Tuning a nanobody against Mini-ribonuclease 3

The target is Mini-ribonuclease 3 from Bacillota: MDRFFDKQVDLRTFSPLTLAYIGDGVYELMMREYLLQKGNCPSGKLHALTVAHVRAEAQAEAAQHLMPLLTEEETDVLKRGRNAHFSRKIPQKASVGQYHLATGLEALFGWLYLKGEKGRLTELFESIVSTFDQP

The binder is a nanobody (VHH) that starts from this sequence: DVQLVESGGGLVQAGGSLRLSCAASGFTFRNAIEYWGRQAPGKGREWVSFIIISRNYTAYASSVKGRFTISRDNAKNTLYLQMNNLKPEDTALYYCAKTQKEGGQIVASWGQGTQVTVSS

Predicted starting complex, target first:
């Protein structure tokens, strides 16, 4: 149930961008299922809602919400993903830059998925969707 | 700049109640999000509840919904967690945290935690 394939992977061999690569798909799948469960509507509307919730600005806000709830190891994965695009050129500020924080979120979700941590993925995703505006 | 201090933890029998407090020093902006989390020994951290101050919106993890209530006293700059019908699986270090935008940057703060132990 945790992963679609049985082959073991050595997470230490994956770059932060590789983790973000699969995490992008994981986060989008979870978001699409969440939006579908809220109500039946035309697929074009579901697509537009999905884009609004998975674009970088929305993911950056979600990541900021999660930061206080992360373990030290999870925080490290998120920060490495955030820094992956420009690890030598990205300013190191007290707050995480919103543009790169989305990549950090995706790296975290990819890492948890590859570890088979479905329970933890669900827990973090629930906290994110609980922040969404109600009609 | 902001310090968070939790209190109200302790030992309680199953079925009992506790009220946790999180006193914040420093300024809390209306754009803040405030959280309760917990960590049991040998397990990962999990979220418990949060409040979005600007929207007066609260949410709960499914494991505590209906038993726990988050609230805030704005005059005292204090966050609360009322925990009712406590179970042994609620035993954990409970901590509060806050994120807010300050000058276009997100700043996160968190406390050291207060221990809650629920005996069977």
């Amino acid at each position: 149930m945790d992963r679609f394939f049985d082959k073991q992977v050595d997470l230490r061999t994956f770059s932060p961008l590789t983790l973000a690569y699969i995490g992008d798909g994981v986060y989008e799948l979870m978001m699409r299922e969440y939006l579908l469960q809220k109500g039946n509507c035309p697929s074009g509307k579901l697509h537009a809602l999905t884009v609004a919730h998975v674009r970088a600005e929305a993911q950056a806000e979600a990541a900021q919400h999660l930061m206080p709830l992360l373990t030290e190891e999870e925080t490290d994965v998120l920060k490495r993903g955030r820094n992956a695009h420009f690890s030598r050129k990205i300013p190191q500020k007290a707050s995480v830059g919103q543009y790169h924080l989305a990549t950090g979120l995706e790296a975290l979700f990819g890492w948890l998925y590859l570890k088979g941590e479905k329970g933890r993925l669900t827990e973090l995703f629930e906290s994110i969707v609980s922040t969404f505006d109600q009609p | 700049d902001v310090q968070l201090v939790e209190s109200g933890g302790g030992l309680v029998q199953a079925g009992g109640s506790l009220r946790l407090s999180c006193a914040a020093s420093g300024f809390t902006f209306r754009n803040a999000i405030e959280y309760w989390g917990r960590q049991a020994p040998g397990k990962g951290r999990e979220w418990v509840s949060f409040i979005i101050i600007s929207r007066n919106y609260t949410a709960y993890a499914s494991s505590v919904k209906g038993r726990f209530t988050i609230s805030r006293d704005n005059a005292k700059n204090t966050l609360y967690l009322q925990m009712n019908n406590l179970k042994p699986e609620d035993t954990a270090l409970y901590y509060c945290a806050k994120t807010q935008k300050e000058g276009g940057q997100i700043v996160a703060s968190w406390g050291q935690g207060t221990q809650v132990t629920v005996s069977s």

The site is mostly helical and draws on two stretches of the target, Glu61 to Thr75 and Arg120 to Gln134. It mixes nonpolar residues such as Met67, Pro68 and Leu69 with polar and acidic ones. Residues are numbered sequentially along each chain, without an antibody numbering scheme. All structures and effects on binding described here are computed, not measured.

What happens with F50M+I52E, both in the binder's CDR2 loop? This candidate underperforms the starting design in silico. It trades an aromatic ring for a flexible chain and a hydrophobic side chain for an acid. Neither design can be placed reliably on the target, so contacts cannot explain the difference.

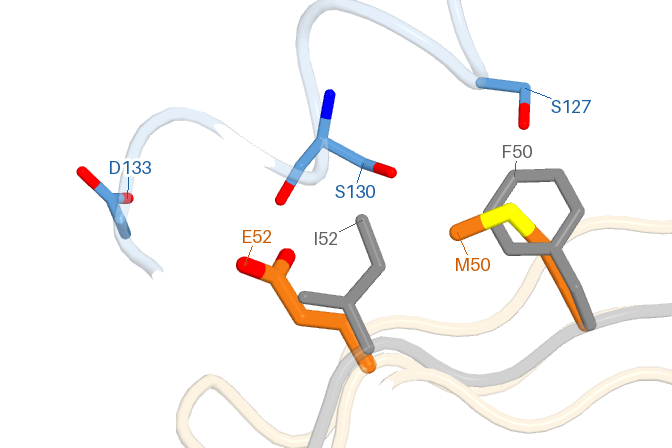
F50M+I52E near target Ser127, Ser130 and Asp133, with the old binder laid onto the new pose, old side chains in gray, new ones in orange and target residues in blue. These views use one predicted model apiece and draw its polar contacts as dashes; the text counts only contacts that most of the models share.

How does R55V+I106Q fare? It also underperforms the start. The binder gives up a positive charge in CDR2 and gains a polar amide in CDR3, and its position on the target remains uncertain.

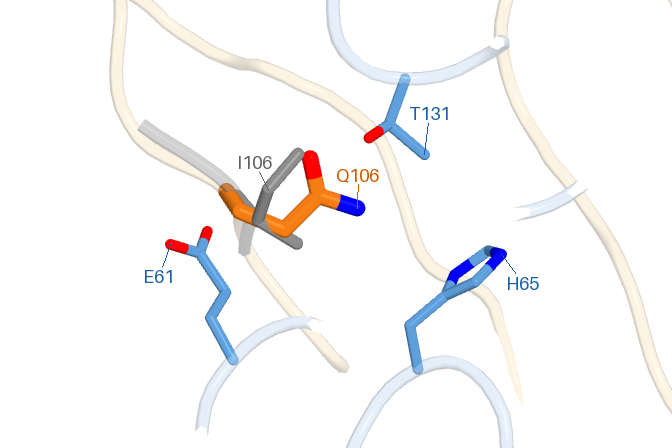
I106Q near target Glu61, His65 and Thr131, with the old binder laid onto the new pose.

What about R55H alone? The candidate underperforms, so the starting design stays. Histidine is shorter than arginine and usually neutral, but without a dependable model of the complex there is no interaction to attribute the result to.

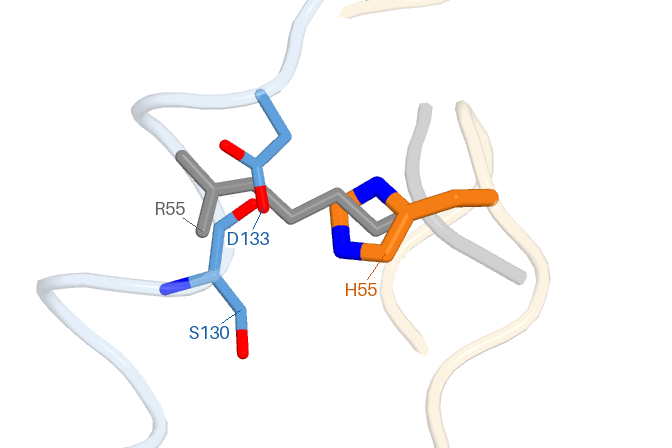
R55H near target Ser130 and Asp133, with the old binder overlaid on the new pose.

What does I106V do in CDR3? It outperforms the start in silico and becomes the best design so far. The binder now has a well-defined pose, with its Val106 resting against target Glu61, Gln64 and His65. Valine keeps isoleucine's branched, nonpolar character with one carbon fewer, which may let it fit more closely against this helix.

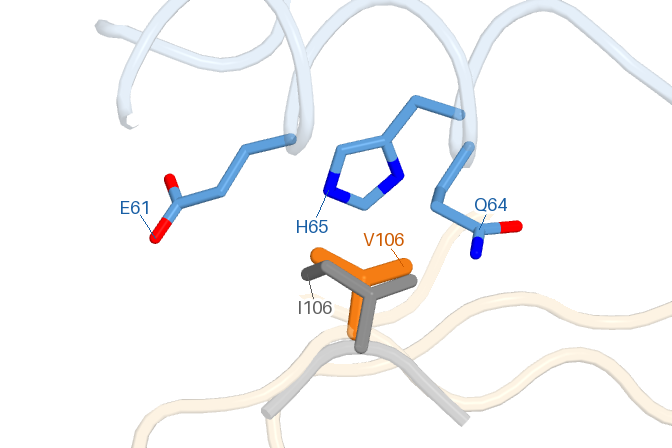
I106V beside target Glu61, Gln64 and His65, with the old binder overlaid on the new pose.

With Val106 in place, how does R55H+N56D do? It underperforms by a wide margin. Binder Arg55 had been hydrogen bonding to the backbone of target Ser130 and leaning on Asp133, while binder Asn56 had no stable contact. After the mutations, the pose is uncertain. A new acid near target Asp133 could be unfavorable, though this candidate cannot separate the two changes.

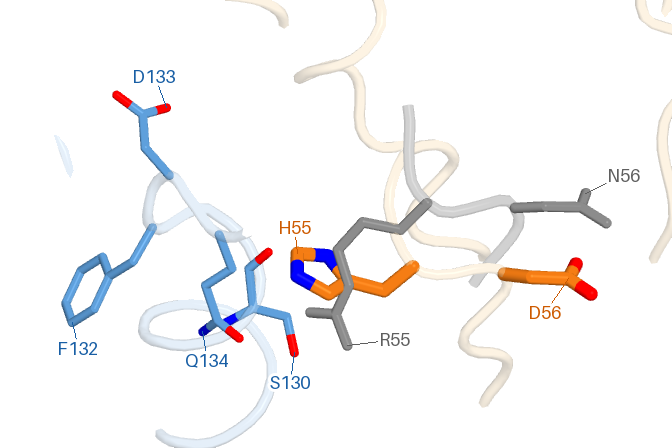
R55H+N56D with target Ser130, Phe132, Asp133 and Gln134.

What follows from F50S? The candidate greatly underperforms the best design so far. The ring of binder Phe50 lies against target Leu69 and Ser127, and with serine there the binder has no clear placement. A small polar side chain probably cannot cover the leucine as the ring does.

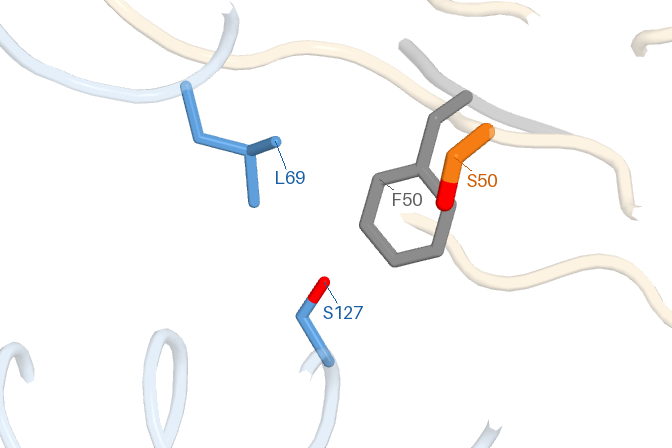
F50S with target Leu69 and Ser127.

How about I52L+S54D in the same loop? The pair underperforms in silico. Beforehand, binder Ile52 touches target Ser130 and binder Ser54 has no lasting partner; afterward, no reliable pose emerges. Leucine's different branching, the added negative charge or both could be responsible.

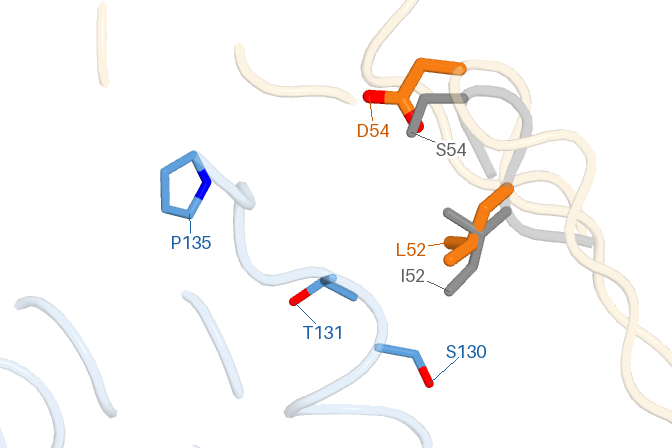
I52L+S54D with target Ser130, Thr131 and Pro135.

What is the effect of G103D+V106I in CDR3? This candidate underperforms as well. Binder Gly103 had no consistent contact, but Val106 sat against target Glu61, Gln64 and His65, and the pose is now unresolved. That fits the earlier preference for valine over isoleucine, although replacing a flexible glycine with an acid may contribute.

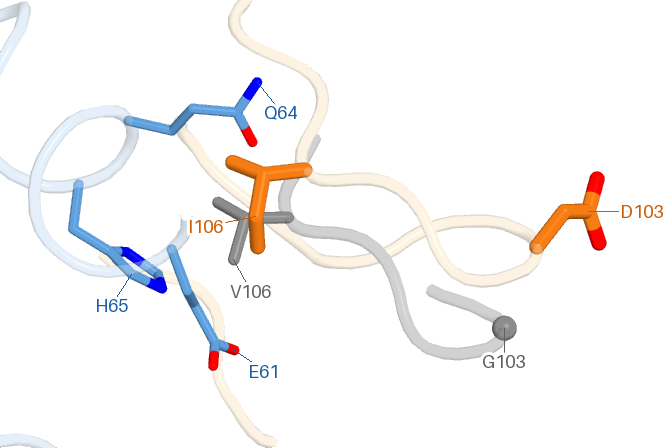
G103D+V106I with target Glu61, Gln64 and His65.

Where does S54G+Y57W land? It underperforms, leaving I106V as the only mutation carried forward. Binder Tyr57 only grazed target Ser130, and binder Ser54 made no steady contact. With a bulkier ring and a more flexible backbone, the binder cannot be placed with confidence, and those sparse earlier contacts do not say why.

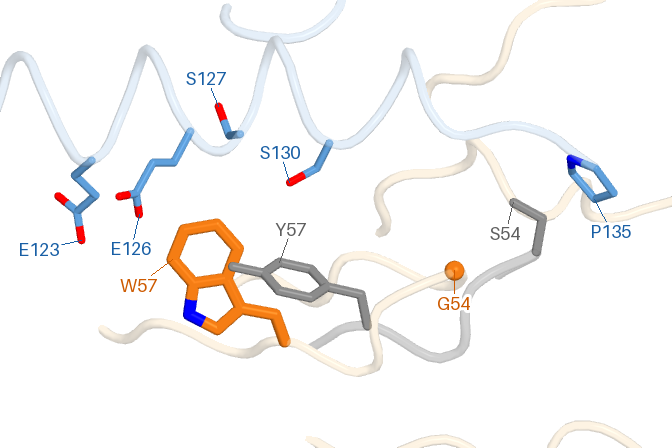
S54G+Y57W with target Glu123, Glu126, Ser127, Ser130 and Pro135.

What comes of R55H+A108V? It outperforms by a large margin in silico, and both mutations join I106V in the best design so far. Binder His55 keeps the hydrogen bond that arginine made to the backbone of target Ser130, and rests on Gln134 in place of Asp133. In CDR3, Val108 reaches target Gln64, whereas the smaller alanine had no stable contact.

That added packing is a plausible source of the gain, especially since R55H underperforms in the earlier candidates that carry it. However, A108V is not tested alone, so the result belongs to the pair.

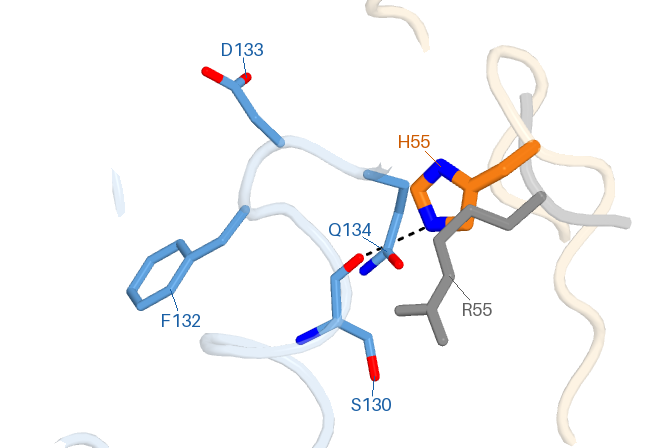
R55H with target Ser130, Phe132, Asp133 and Gln134.

How does this design respond to F50I? It underperforms badly. Binder Phe50 covered target Leu69 and Ser127, but isoleucine holds no steady contact, and a new hydrogen bond from binder Trp47 to target Glu123 does not make up for the change. Being hydrophobic seems insufficient here, and the ring's reach and flat face probably matter.

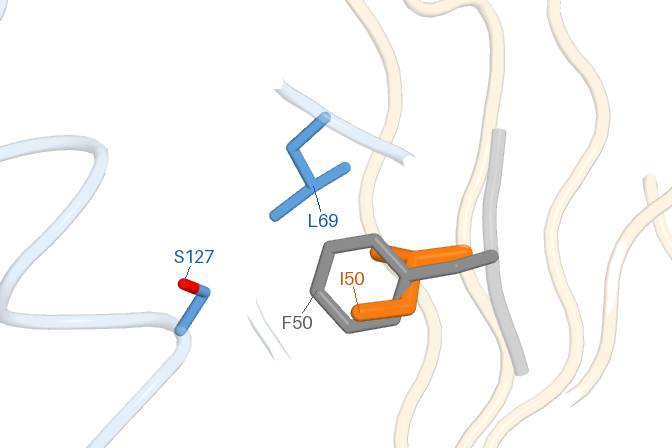
F50I with target Leu69 and Ser127.

What does E34D in CDR1 bring? The candidate outperforms in silico and is now the best design so far. Neither glutamate nor aspartate at this position steadily touches the target, so direct contacts do not explain the gain. Elsewhere, binder Arg45 gains a hydrogen bond to the backbone of target Leu70, while binder His55 loses its bond to target Ser130. The shorter acid may subtly alter how the nanobody sits.

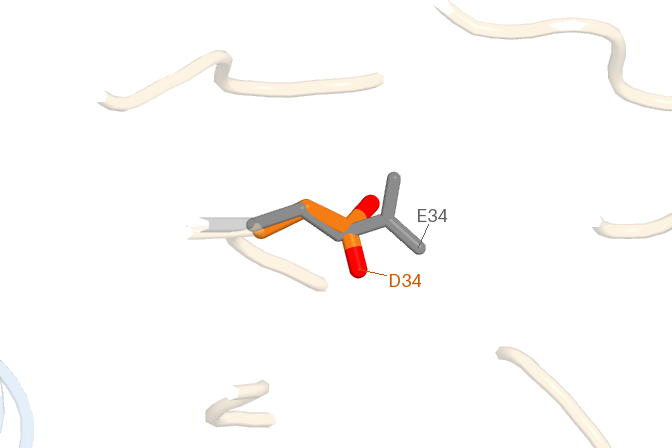
E34D, with no target residue close enough to be drawn.

What if H55R restores the original arginine? The reversal underperforms. Binder His55 by now lies against target Asp133 and Gln134 and hydrogen bonds to the Gln134 backbone. Arginine keeps only the Asp133 contact, and binder Ile52 also loses touch with target Thr131. The compact ring appears to suit this target loop in the present design. Since the starting design prefers arginine, the advantage seems to depend on the rest of the binder.

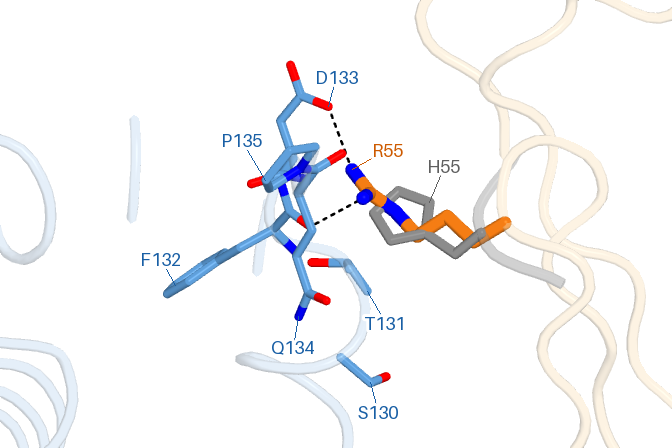
H55R with the target stretch from Ser130 to Pro135.

How does Y35H in CDR1 turn out? It heavily underperforms the best design so far. Binder Tyr35 hydrogen bonds to the backbone of target His65 and presses against Pro68 and Leu69, whereas histidine leaves the pose in doubt. Shorter and more polar, it probably reproduces neither the hydroxyl's reach nor the nonpolar packing.

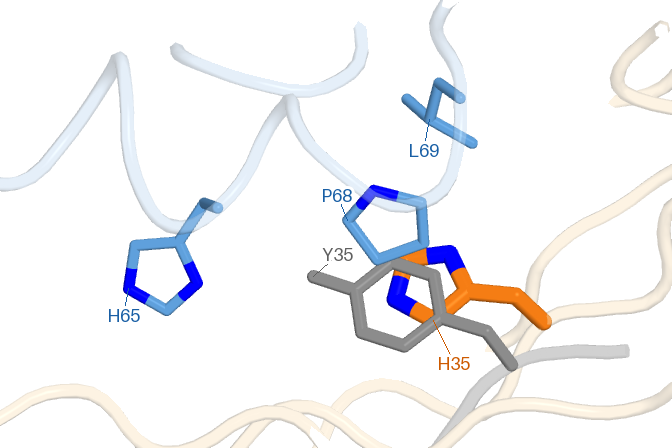
Y35H with target His65, Pro68 and Leu69.

And Y35I at the same position? This one underperforms too. Isoleucine still meets target Pro68 and Leu69, but the hydrogen bond to His65 is gone and the pose shifts. Binder Ile33 moves from target His65 to Ser127, while binder Trp47 and Ile52 pick up target Arg120 and Ser127, respectively. Hydrogen bonds from binder Gln39 to target Glu72 and from binder Arg45 to target Leu70 disappear. Nonpolar packing may be enough to keep a pose, with tyrosine's hydroxyl helping to fix its alignment.

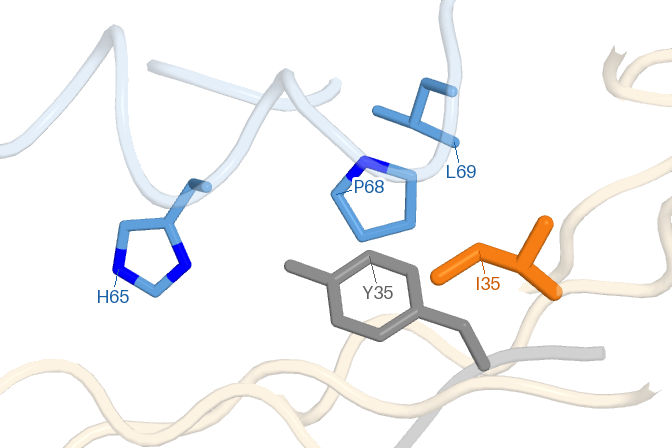
Y35I with target His65, Pro68 and Leu69.

What does F50N do? In silico, it underperforms sharply. Asparagine only brushes target Leu69, where phenylalanine lay against both Leu69 and Ser127. Binder Gln39 also loses its hydrogen bond to target Glu72, and binder Arg45 loses those to target Leu70 and Thr75. Together with the serine and isoleucine results, this suggests that the large ring helps seat the wider interface.

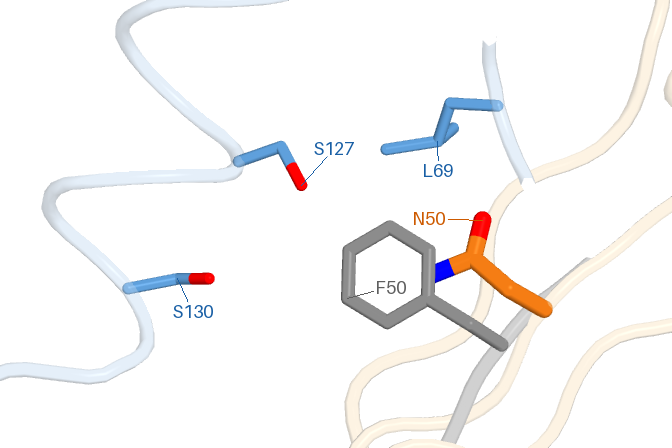
F50N with target Leu69, Ser127 and Ser130.

The best design overall carries E34D+R55H+I106V+A108V. It far outperforms the start in silico, and its interface is predicted with confidence. Its sequence is: DVQLVESGGGLVQAGGSLRLSCAASGFTFRNAIDYWGRQAPGKGREWVSFIIISHNYTAYASSVKGRFTISRDNAKNTLYLQMNNLKPEDTALYYCAKTQKEGGQVVVSWGQGTQVTVSS

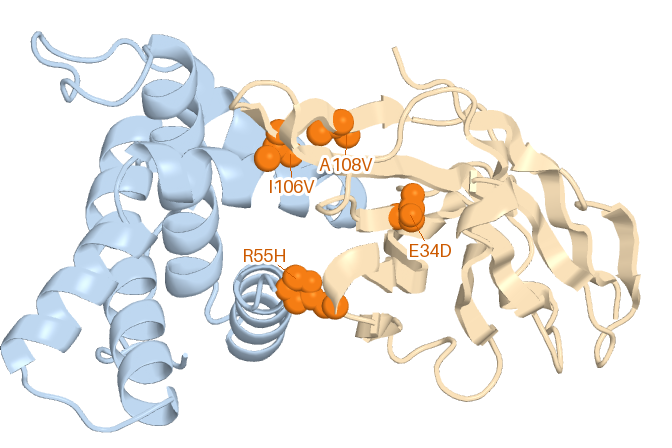
The whole final complex, with the target in pale blue, the binder in pale orange and the side chains that differ from the start as orange spheres.

So what does this target want from a binder? The predictions favor aromatic side chains over its nonpolar patch: binder Tyr35 on target Pro68 and Leu69, with a hydrogen bond to the His65 backbone, and binder Phe50 spanning target Leu69 and Ser127. They also favor small branched side chains in CDR3, with Val106 against target Glu61, Gln64 and His65, and Val108 against target Gln64 and Met67. In that setting, the binder does better with His55 beside target Asp133 and Gln134, and with Asp34, whose effect appears indirect.

Other modelled contacts surround these, though no candidate tests them. The binder's framework lays Trp47 and Trp110 on the same nonpolar patch, and its Gln39 and Arg45 hydrogen bond to target Glu72, Leu70 and Thr75. In CDR3, Thr99 hydrogen bonds to target His65, and Lys101 forms a salt bridge with target Glu61.

The predictions argue most clearly against smaller replacements for binder Phe50 or Tyr35, whether polar or hydrophobic. Candidates that add an acid at binder position 52, 54, 56 or 103 also underperform, but each carries a second mutation, so avoiding extra negative charge there is more tentative advice.